# Shaping a minibinder against a YkgJ family protein

The starting design is a 69-residue helical minibinder that lies with its first two helices against its target, a YkgJ family cysteine cluster protein from Ferruginibacter.

The target sequence, which may be a single domain of the protein: MQTVITDRNFIKIQAEHKLDENDNFRYYLRKIDSDLLDEKVHALTKKITPQIDCTKCGACCKQLMINVTNEENVRVAKQLNLSADTFKEKYLEESLQGKMIMNTIPCHFLNDNKCTIYKDRFTECRAFPHLHENDFKRRLFGTLIHYSMCPIIYNVIEALKEEIGFIN

The starting design: GMSERIKKWAAIAREDDPDWPVFATFVYQYVVERKGGRPFDKDELLRLLEAAKTDPGAMEPLLAFIESV

Predicted structure:
């Protein structure tokens, strides 16, 4: 299937219906050679990602806990004409895991489904959903838990099922 | 619904050490979203998540916490 699905409600409904199917798929994928799986996922990601406009989606900004490094704190604070300490006090807090995170969900920088600092967005926002990275097999759980949220993940996973002949 | 999904994901996440922190982060995100800015006991959530990591029987208190918030 070449047409991408971007309707957020449709994706959520499909994810609910496909919970068991996706668990079976996760198990199926664990049997496939990791390098071969990465090649297939990277190719699908390259094909699908350009068809989805993340500046119109906003799903990550609405739902993810966003990790922020010290370097990013300094960088984005500068863009906003704030000191790093002021930015940290205003926008950041410590997570359960001891990392700095944006102190609200939805993110402070979300406006009308668009990131107001998109050009300078945090590394985690830029890297998510990590489908371009190696070792996709090690990240299967994290990928599938976000299947209901991210249109890129949804479409890549569904195309992968078809490409490798997965039958539930 | 969501209680059954969380229970299933916890079972999957126990299979592999790297997956439990991902699950815990998801639960945290879900609780924060449900509270909509209202406070909740983060230390209690952490304790419940740690107990549930090794003991499936600890899922009931975790799910009750999630529902109560």
């Amino acid at each position: 299937m070449q047409t991408v699905i971007t309707d957020r409600n449709f994706i959520k409904i499909q994810a609910e219906h496909k919970l068991d199917e996706n668990d079976n798929f996760r198990y199926y994928l664990r049997k496939i050679d990791s390098d071969l799986l990465d090649e297939k996922v990277h190719a699908l990601t390259k094909k699908i990602t350009p068809q989805i406009d993340c500046t119109k989606c906003g799903a990550c900004c609405k739902q993810l806990m966003i990790n922020v490094t010290n370097e990013e704190n300094v960088r984005v604070a500068k863009q906003l004409n704030l000191s790093a300490d002021t930015f940290k006090e205003k926008y950041l807090e410590e997570s359960l895991q001891g990392k700095m995170i944006m102190n609200t969900i939805p993110c402070h920088f979300l406006n009308d489904n668009k990131c107001t600092i998109y050009k300078d967005r945090f590394t985690e926002c830029r890297a998510f959903p990590h489908l371009h990275e190696n070792d996709f097999k090690r990240r299967l759980f994290g990928t599938l838990i976000h299947y209901s949220m991210c249109p890129i993940i949804y479409n890549v996973i569904e195309a992968l099922k078809e490409e490798i002949g997965f039958i539930n | 619904g969501m209680s059954e999904r969380i229970k299933k994901w916890a079972a999957i996440a126990r299979e592999d050490d790297p997956d439990w922190p991902v699950f815990a982060t998801f639960v945290y995100q879900y609780v924060v979203e449900r509270k909509g800015g209202r406070p909740f006991d983060k230390d209690e959530l952490l304790r419940l998540l740690e107990a549930a990591k090794t003991d499936p029987g600890a899922m009931e208190p975790l799910l009750a916490f999630i529902e109560s918030v």

On the binder's first helix, Trp9, Ile12 and Ala13 gather around the target's Phe141, with Trp9 also reaching target Leu19 and Ile145. To either side, the binder's Lys8 forms a salt bridge with target Asp20, and its Glu15 pairs with target Arg26 and Arg30.

The second helix brings Asp19, Val22 and Phe23 to the same Phe141, and Phe26 to target Ile145. Farther along, the binder's Thr25, Tyr28, Gln29 and Val32 cover a region that includes target Met65, Leu96 and Ile105. From the third helix, Lys42 pairs with target Glu93.

All structures and binding changes here come from computation on predicted interfaces, not from measurement. Each new design is an edited copy of the working design, the highest-ranked binder so far.

## 1. Position 13

What happens if we change alanine 13 to proline? The design ranks far lower. Ala13 rests against the target's Phe141, whereas the proline version cannot be placed on the target with confidence. Proline lacks the backbone hydrogen that a helix uses for bonding, so it probably distorts the first helix at the interface.

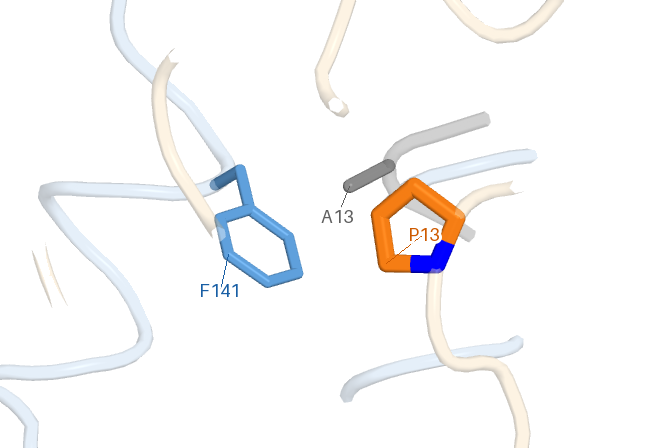
Alanine 13 to proline beside target Phe141, with the old side chain gray, the new one orange and the target blue. Throughout, dashed lines are the polar contacts of just the one model drawn; the text goes by what most predictions agree on, which may be fewer bonds.

## 2. Positions 16 and 26

How about aspartate 16 to glycine together with phenylalanine 26 to proline? Predicted binding is far weaker, and no reliable pose emerges. Asp16, in a loop, only grazes target Arg30, while Phe26 lies against target Ile145. Glycine may loosen the loop and proline may bend the second helix, but their effects cannot be separated.

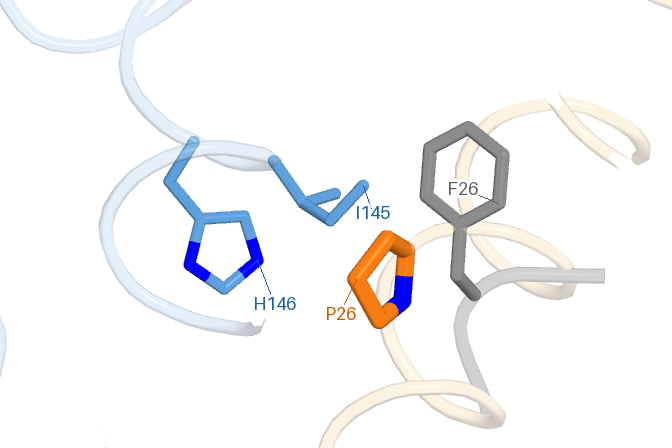
Phenylalanine 26 to proline, near target Ile145 and His146.

## 3. Positions 13 and 28

Suppose we change alanine 13 to methionine and tyrosine 28 to leucine: what follows? A large predicted loss. Beforehand, Ala13 touches target Phe141, and Tyr28 leans on target Met65 and Leu96 while hydrogen bonding to Glu93. Afterward, the binder's placement is uncertain. From this design alone, either added bulk at 13 or the missing ring at 28 could be responsible.

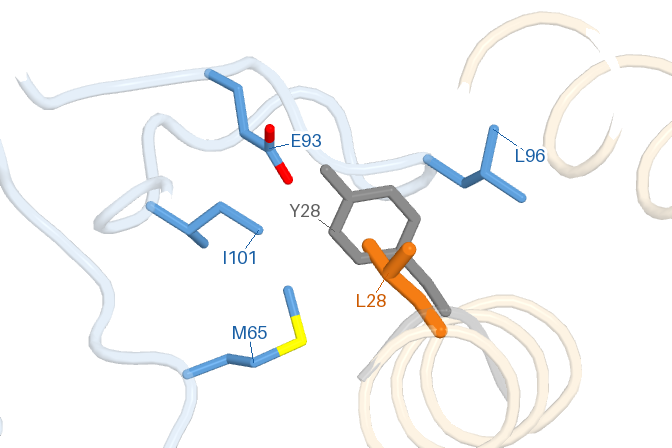
Tyrosine 28 to leucine, among target Met65, Glu93, Leu96 and Ile101.

## 4. Position 28

What does tyrosine 28 to leucine do alone? The design ranks about the same, and the edit is not kept. Leucine holds on to target Met65 but gives up Leu96 and the bond to Glu93. The binder's Leu46 now meets target Leu96, perhaps compensating. Since this edit is tolerated, methionine 13 becomes the likely cause of the previous loss.

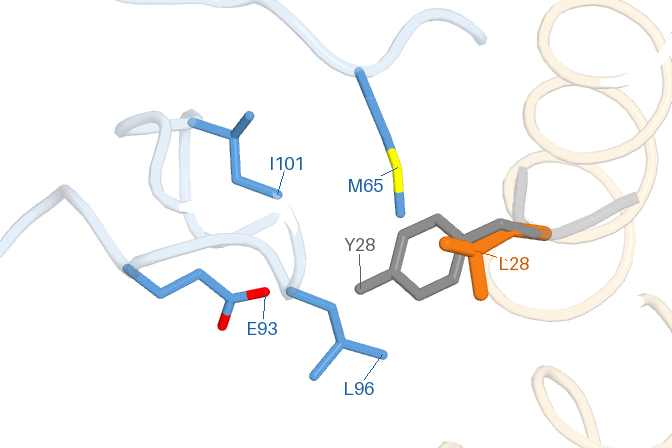
Tyrosine 28 to leucine as a single edit, with target Met65, Glu93, Leu96 and Ile101.

## 5. Position 28

And tyrosine 28 to lysine? This edit is expected to hurt. We might imagine lysine pairing with target Glu93, but the tyrosine's contacts give way to a complex with no dependable pose. A charged group may be a poor neighbor for the target's nonpolar Met65 and Leu96.

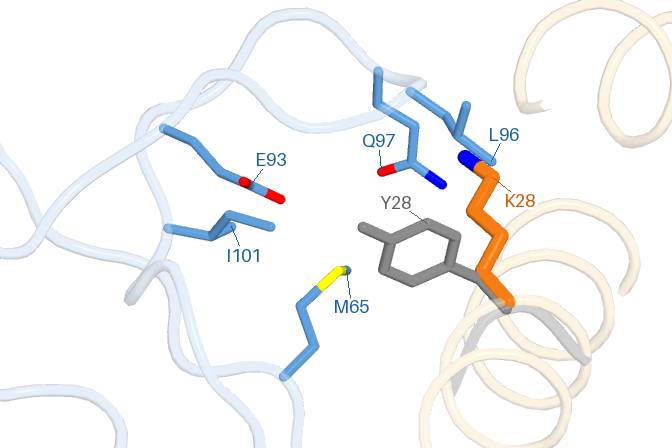
Tyrosine 28 to lysine, laid onto the earlier pose near target Met65, Glu93 and Leu96.

## 6. Position 9

Where does tryptophan 9 to tyrosine leave us? Predicted binding is essentially unchanged, so tryptophan stays. Tyrosine reaches the same target residues, Leu19, Phe141 and Ile145, which suggests that a smaller aromatic side chain can cover this hydrophobic patch.

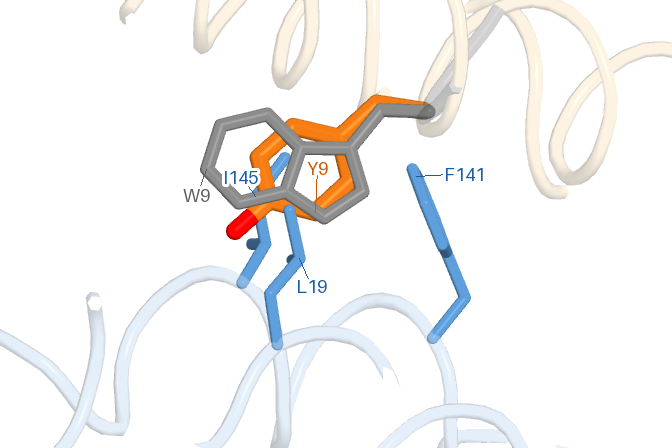
Tryptophan 9 to tyrosine, with target Leu19, Phe141 and Ile145.

## 7. Positions 5 and 23

What should we expect from arginine 5 to asparagine with phenylalanine 23 to arginine? The pair ranks far lower. Arg5 lies along target Leu19 and Phe23 against target Phe141, but their replacements yield no trustworthy arrangement. Asparagine may be too short, or arginine may bring charge into a nonpolar contact, or both.

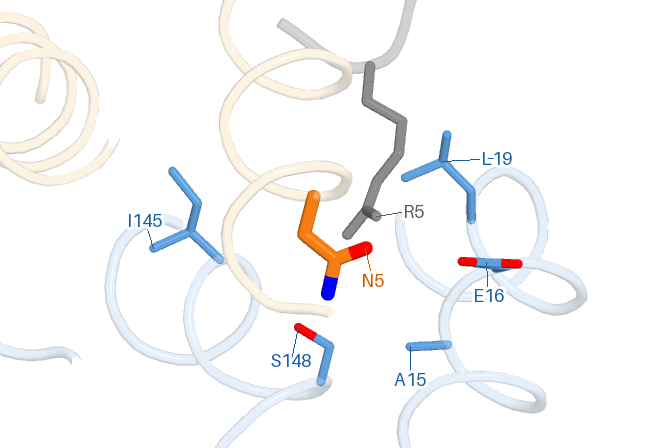
Arginine 5 to asparagine, overlaid on the earlier pose beside target Leu19, Ile145 and Ser148.

## 8. Position 23

What if one ring replaces another, phenylalanine 23 to histidine? The predicted loss is large. Phe23 meets the target's Phe141 from the second helix, and with histidine the binder finds no clear seat. Histidine is smaller and more polar, so this spot seems to need hydrophobic surface as well as a ring shape.

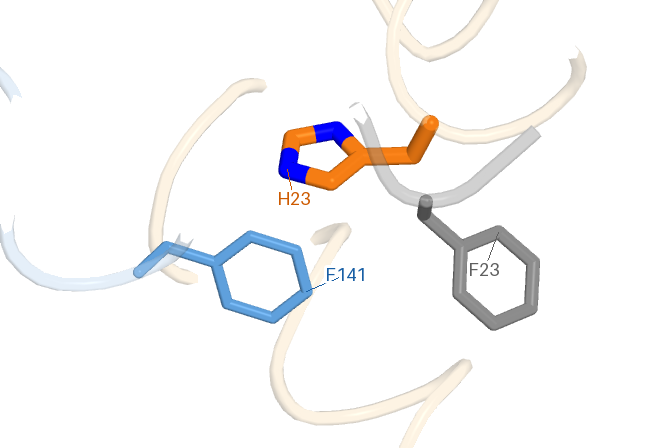
Phenylalanine 23 to histidine, laid onto the earlier pose beside target Phe141.

## 9. Positions 12 and 15

How does the design fare with isoleucine 12 to threonine and glutamate 15 to glutamine? Predicted binding is much weaker, with the pose left unresolved. Ile12 presses against target Arg26 and Phe141, and Glu15 forms salt bridges with target Arg26 and Arg30. Threonine offers less nonpolar surface and glutamine has no charge, so either could contribute.

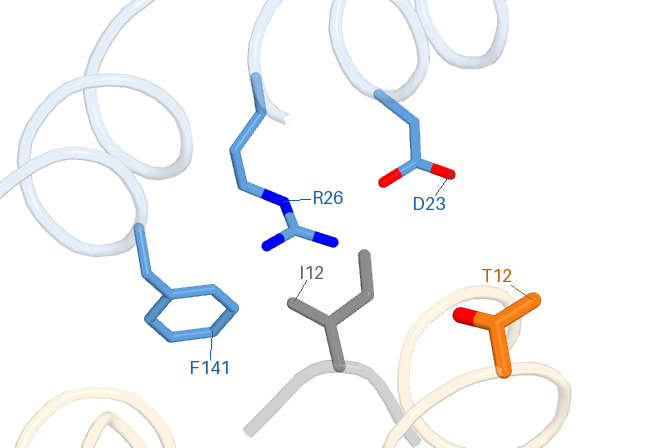
Isoleucine 12 to threonine, overlaid on the earlier pose with target Asp23, Arg26 and Phe141.

## 10. Positions 8 and 15

What comes of lysine 8 to alanine, again with glutamate 15 to glutamine? Together they are expected to hurt badly. Lys8 runs past target Leu19 and Asp23 and pairs with Asp20, while Glu15 faces the target's arginines. With both charges removed, no convincing pose appears. Charge pairing along this helix probably matters, although neither edit is tested alone.

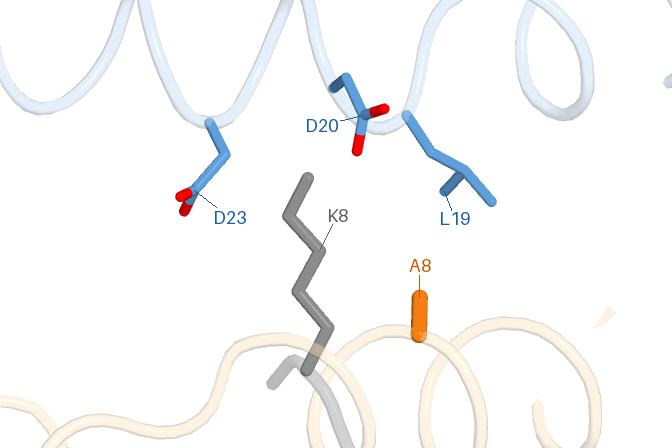
Lysine 8 to alanine, near target Leu19, Asp20 and Asp23.

## 11. Positions 9 and 29

Which way do tryptophan 9 to tyrosine and glutamine 29 to tyrosine move the design? It probably ranks lower. Tyr9 keeps target Phe141 and Ile145 but misses Leu19. Gln29 touches target Leu64, Met65 and Ile105 and hydrogen bonds to the Met65 backbone. Tyr29 keeps Ile105 but bonds to the backbone of target Lys62 and Gln63 instead. Because tyrosine 9 alone is neutral, suspicion falls tentatively on position 29.

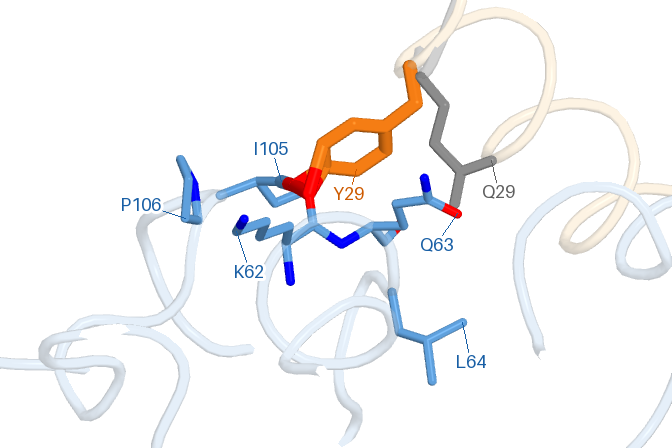
Glutamine 29 to tyrosine, with the old binder laid onto the new pose near target Lys62, Gln63, Leu64 and Ile105.

## 12. Position 13

What about alanine 13 to isoleucine? Predicted binding is weaker. Isoleucine still touches target Phe141, but the binder shifts, and its Ile12 leaves target Arg26. The binder's Tyr28, Glu33 and Lys42 pick up target Ser95, Ile105 and the Glu94 backbone, respectively, without making up the difference. The likely reading is that position 13 has little spare room.

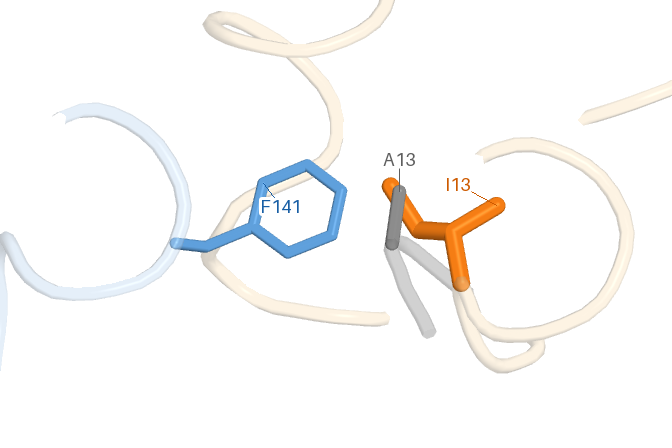
Alanine 13 to isoleucine, next to target Phe141.

## 13. Position 28

How does tyrosine 28 to histidine compare? It ranks higher and becomes the working design. Histidine retains target Met65 and Leu96, adds Ser95 and drops the hydrogen bond to Glu93. Elsewhere, the binder's Val32 reaches target Thr104, its Glu33 meets target Ile105, and its Lys42 bonds to the backbone of target Glu94. A compact, largely uncharged ring may let this end of the binder settle against the target's strand.

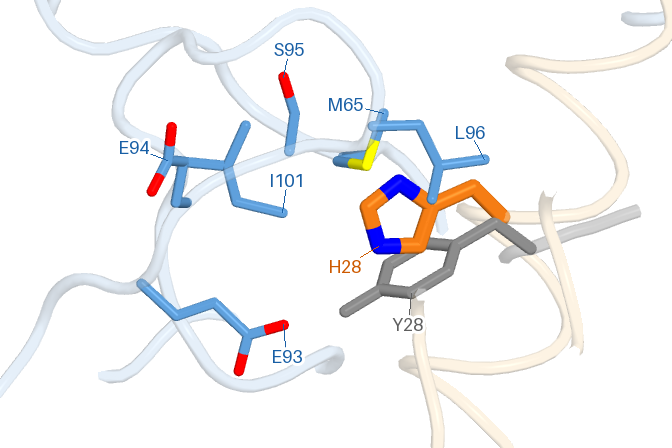
Tyrosine 28 to histidine, among target Met65, Glu93, Ser95 and Leu96.

## 14. Positions 29 and 45

With His28 in place, what do glutamine 29 to isoleucine and leucine 45 to proline bring? A large predicted loss. In the working design, Gln29 bonds to the backbone of target Gln63 and Met65, and Leu45 rests on target Leu96. The edited binder has no well-defined position. Isoleucine's side chain cannot make those bonds, and proline may disrupt the third helix, so both are suspects.

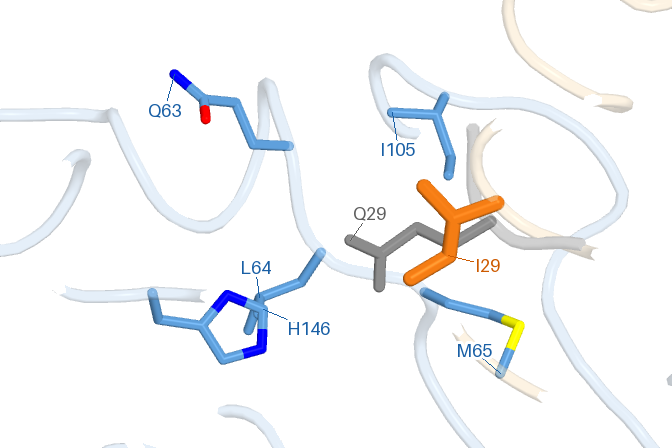
Glutamine 29 to isoleucine, near target Gln63, Leu64 and Met65.

## 15. Position 16

What is the effect of aspartate 16 to asparagine? The ranking holds about level, and aspartate stays. In the working design this loop residue forms a salt bridge with target Arg30, whereas asparagine makes no lasting contact. The binder's Lys42 gains a salt bridge with target Glu93, so the lost pairing may be either minor or offset.

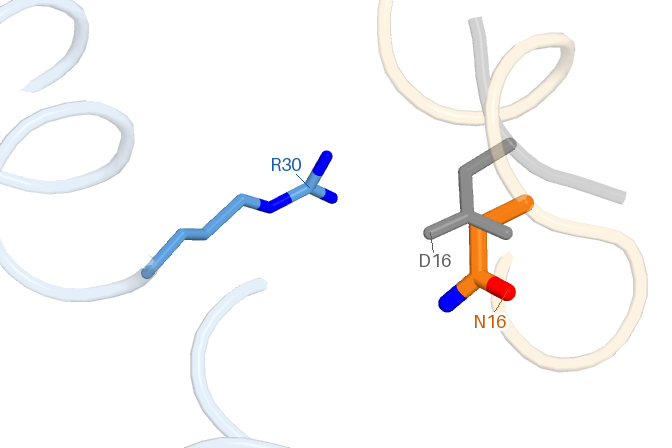
Aspartate 16 to asparagine, beside target Arg30.

## 16. Positions 9 and 18

Suppose we combine tryptophan 9 to phenylalanine with proline 18 to glutamate: what then? Predicted binding is stronger, and both edits join the working design. Trp9 by now touches only target Phe141 and Ile145, while Phe9 reaches Leu19 as well. Pro18 has no steady partner, while Glu18 brushes target Arg138. A well-fitting nonpolar ring could help, as could a negative charge near arginine, but we cannot divide the credit.

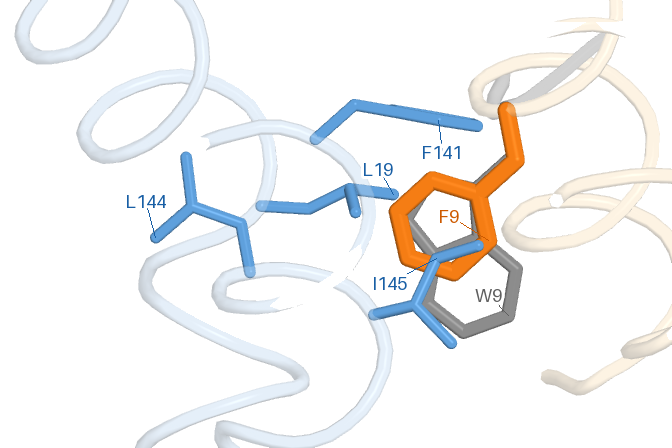
Tryptophan 9 to phenylalanine, with target Leu19, Phe141, Leu144 and Ile145.

## 17. Position 23

How does the binder respond to phenylalanine 23 to lysine? It ranks far lower. The ring that lies against target Phe141 is gone, and the complex can no longer be modelled with confidence. As with histidine, the target's phenylalanine appears to need a hydrophobic partner here.

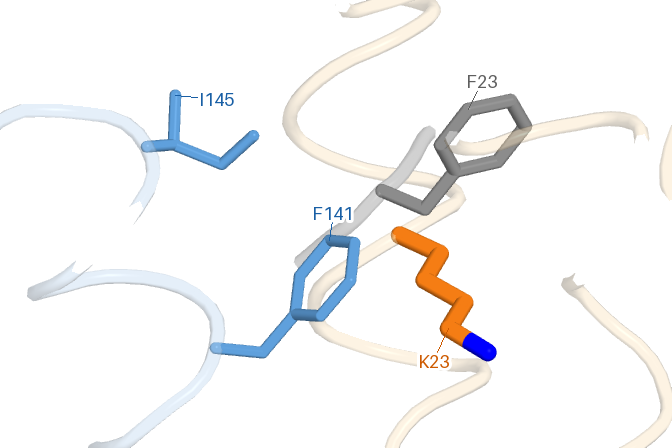
Phenylalanine 23 to lysine, near target Phe141 and Ile145.

## 18. Position 13

What would alanine 13 to arginine do? It is expected to hurt greatly. Where alanine touches target Phe141, arginine finds no stable contact. The binder's Lys8 also loses its packing and salt bridge with target Asp23, and its Ile12 loses target Arg26. The long, charged side chain plausibly pushes this stretch of helix away.

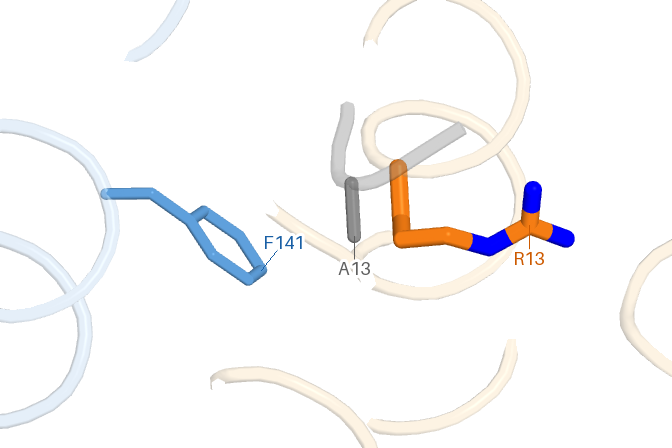
Alanine 13 to arginine, beside target Phe141.

## 19. Position 32

What do we get from valine 32 to methionine? A predicted gain, and the edit is kept. Valine, on the second helix, touches target Thr104 and Ile105. Methionine retains both and extends to target Ile101 and Asn103, while the binder's Gln29 gains a hydrogen bond to target His146. The longer, flexible side chain seems to fill space that valine cannot reach.

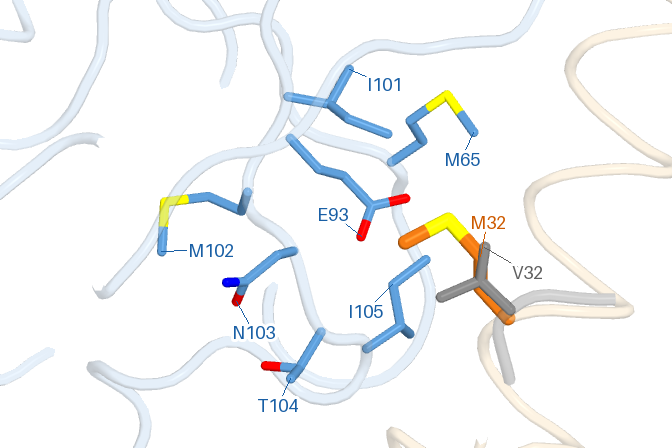
Valine 32 to methionine, among target Ile101, Asn103, Thr104 and Ile105.

## What this target wants from a binder

Design 19 is the best overall and ranks far higher than the start, with a confidently predicted interface. It carries tryptophan 9 to phenylalanine, proline 18 to glutamate, tyrosine 28 to histidine and valine 32 to methionine.

Its sequence: GMSERIKKFAAIAREDDEDWPVFATFVHQYVMERKGGRPFDKDELLRLLEAAKTDPGAMEPLLAFIESV

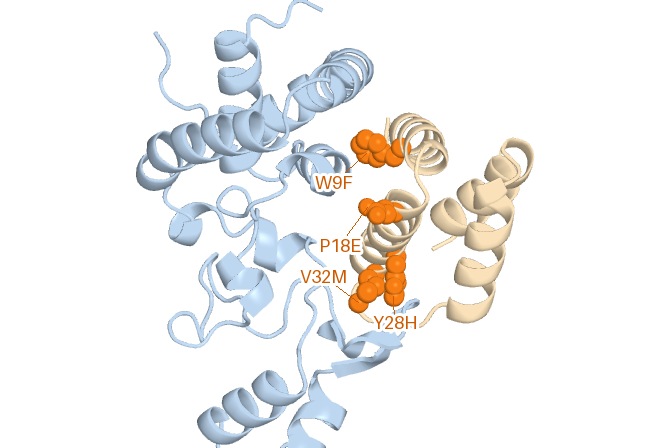
The final complex, with the target pale blue, the binder pale orange and the side chains that differ from the start as orange spheres.

The predictions favor a close, hydrophobic fit around the target's Phe141 and Ile145. On the binder, that means an aromatic ring at 9, a small alanine at 13 and phenylalanine at 23. Ile12 and Phe26 belong to the same cluster, though they are edited only in pairs.

Around this core, the favored design matches charges: the binder's Lys8 with target Asp20 and Asp23, its Glu15 with target Arg26 and Arg30, and its Glu18 with target Arg138, a salt bridge in the final model. The evidence for these positions also comes from paired edits.

Toward the target's strands and loops, the predictions favor histidine at binder position 28, glutamine at 29 to bond with the backbone of target Met65, and the nonpolar reach of methionine at 32. They argue against bulk at 13, polar or charged side chains at 23, lysine at 28, removing the charges at 8 and 15 together, and new prolines within the helices.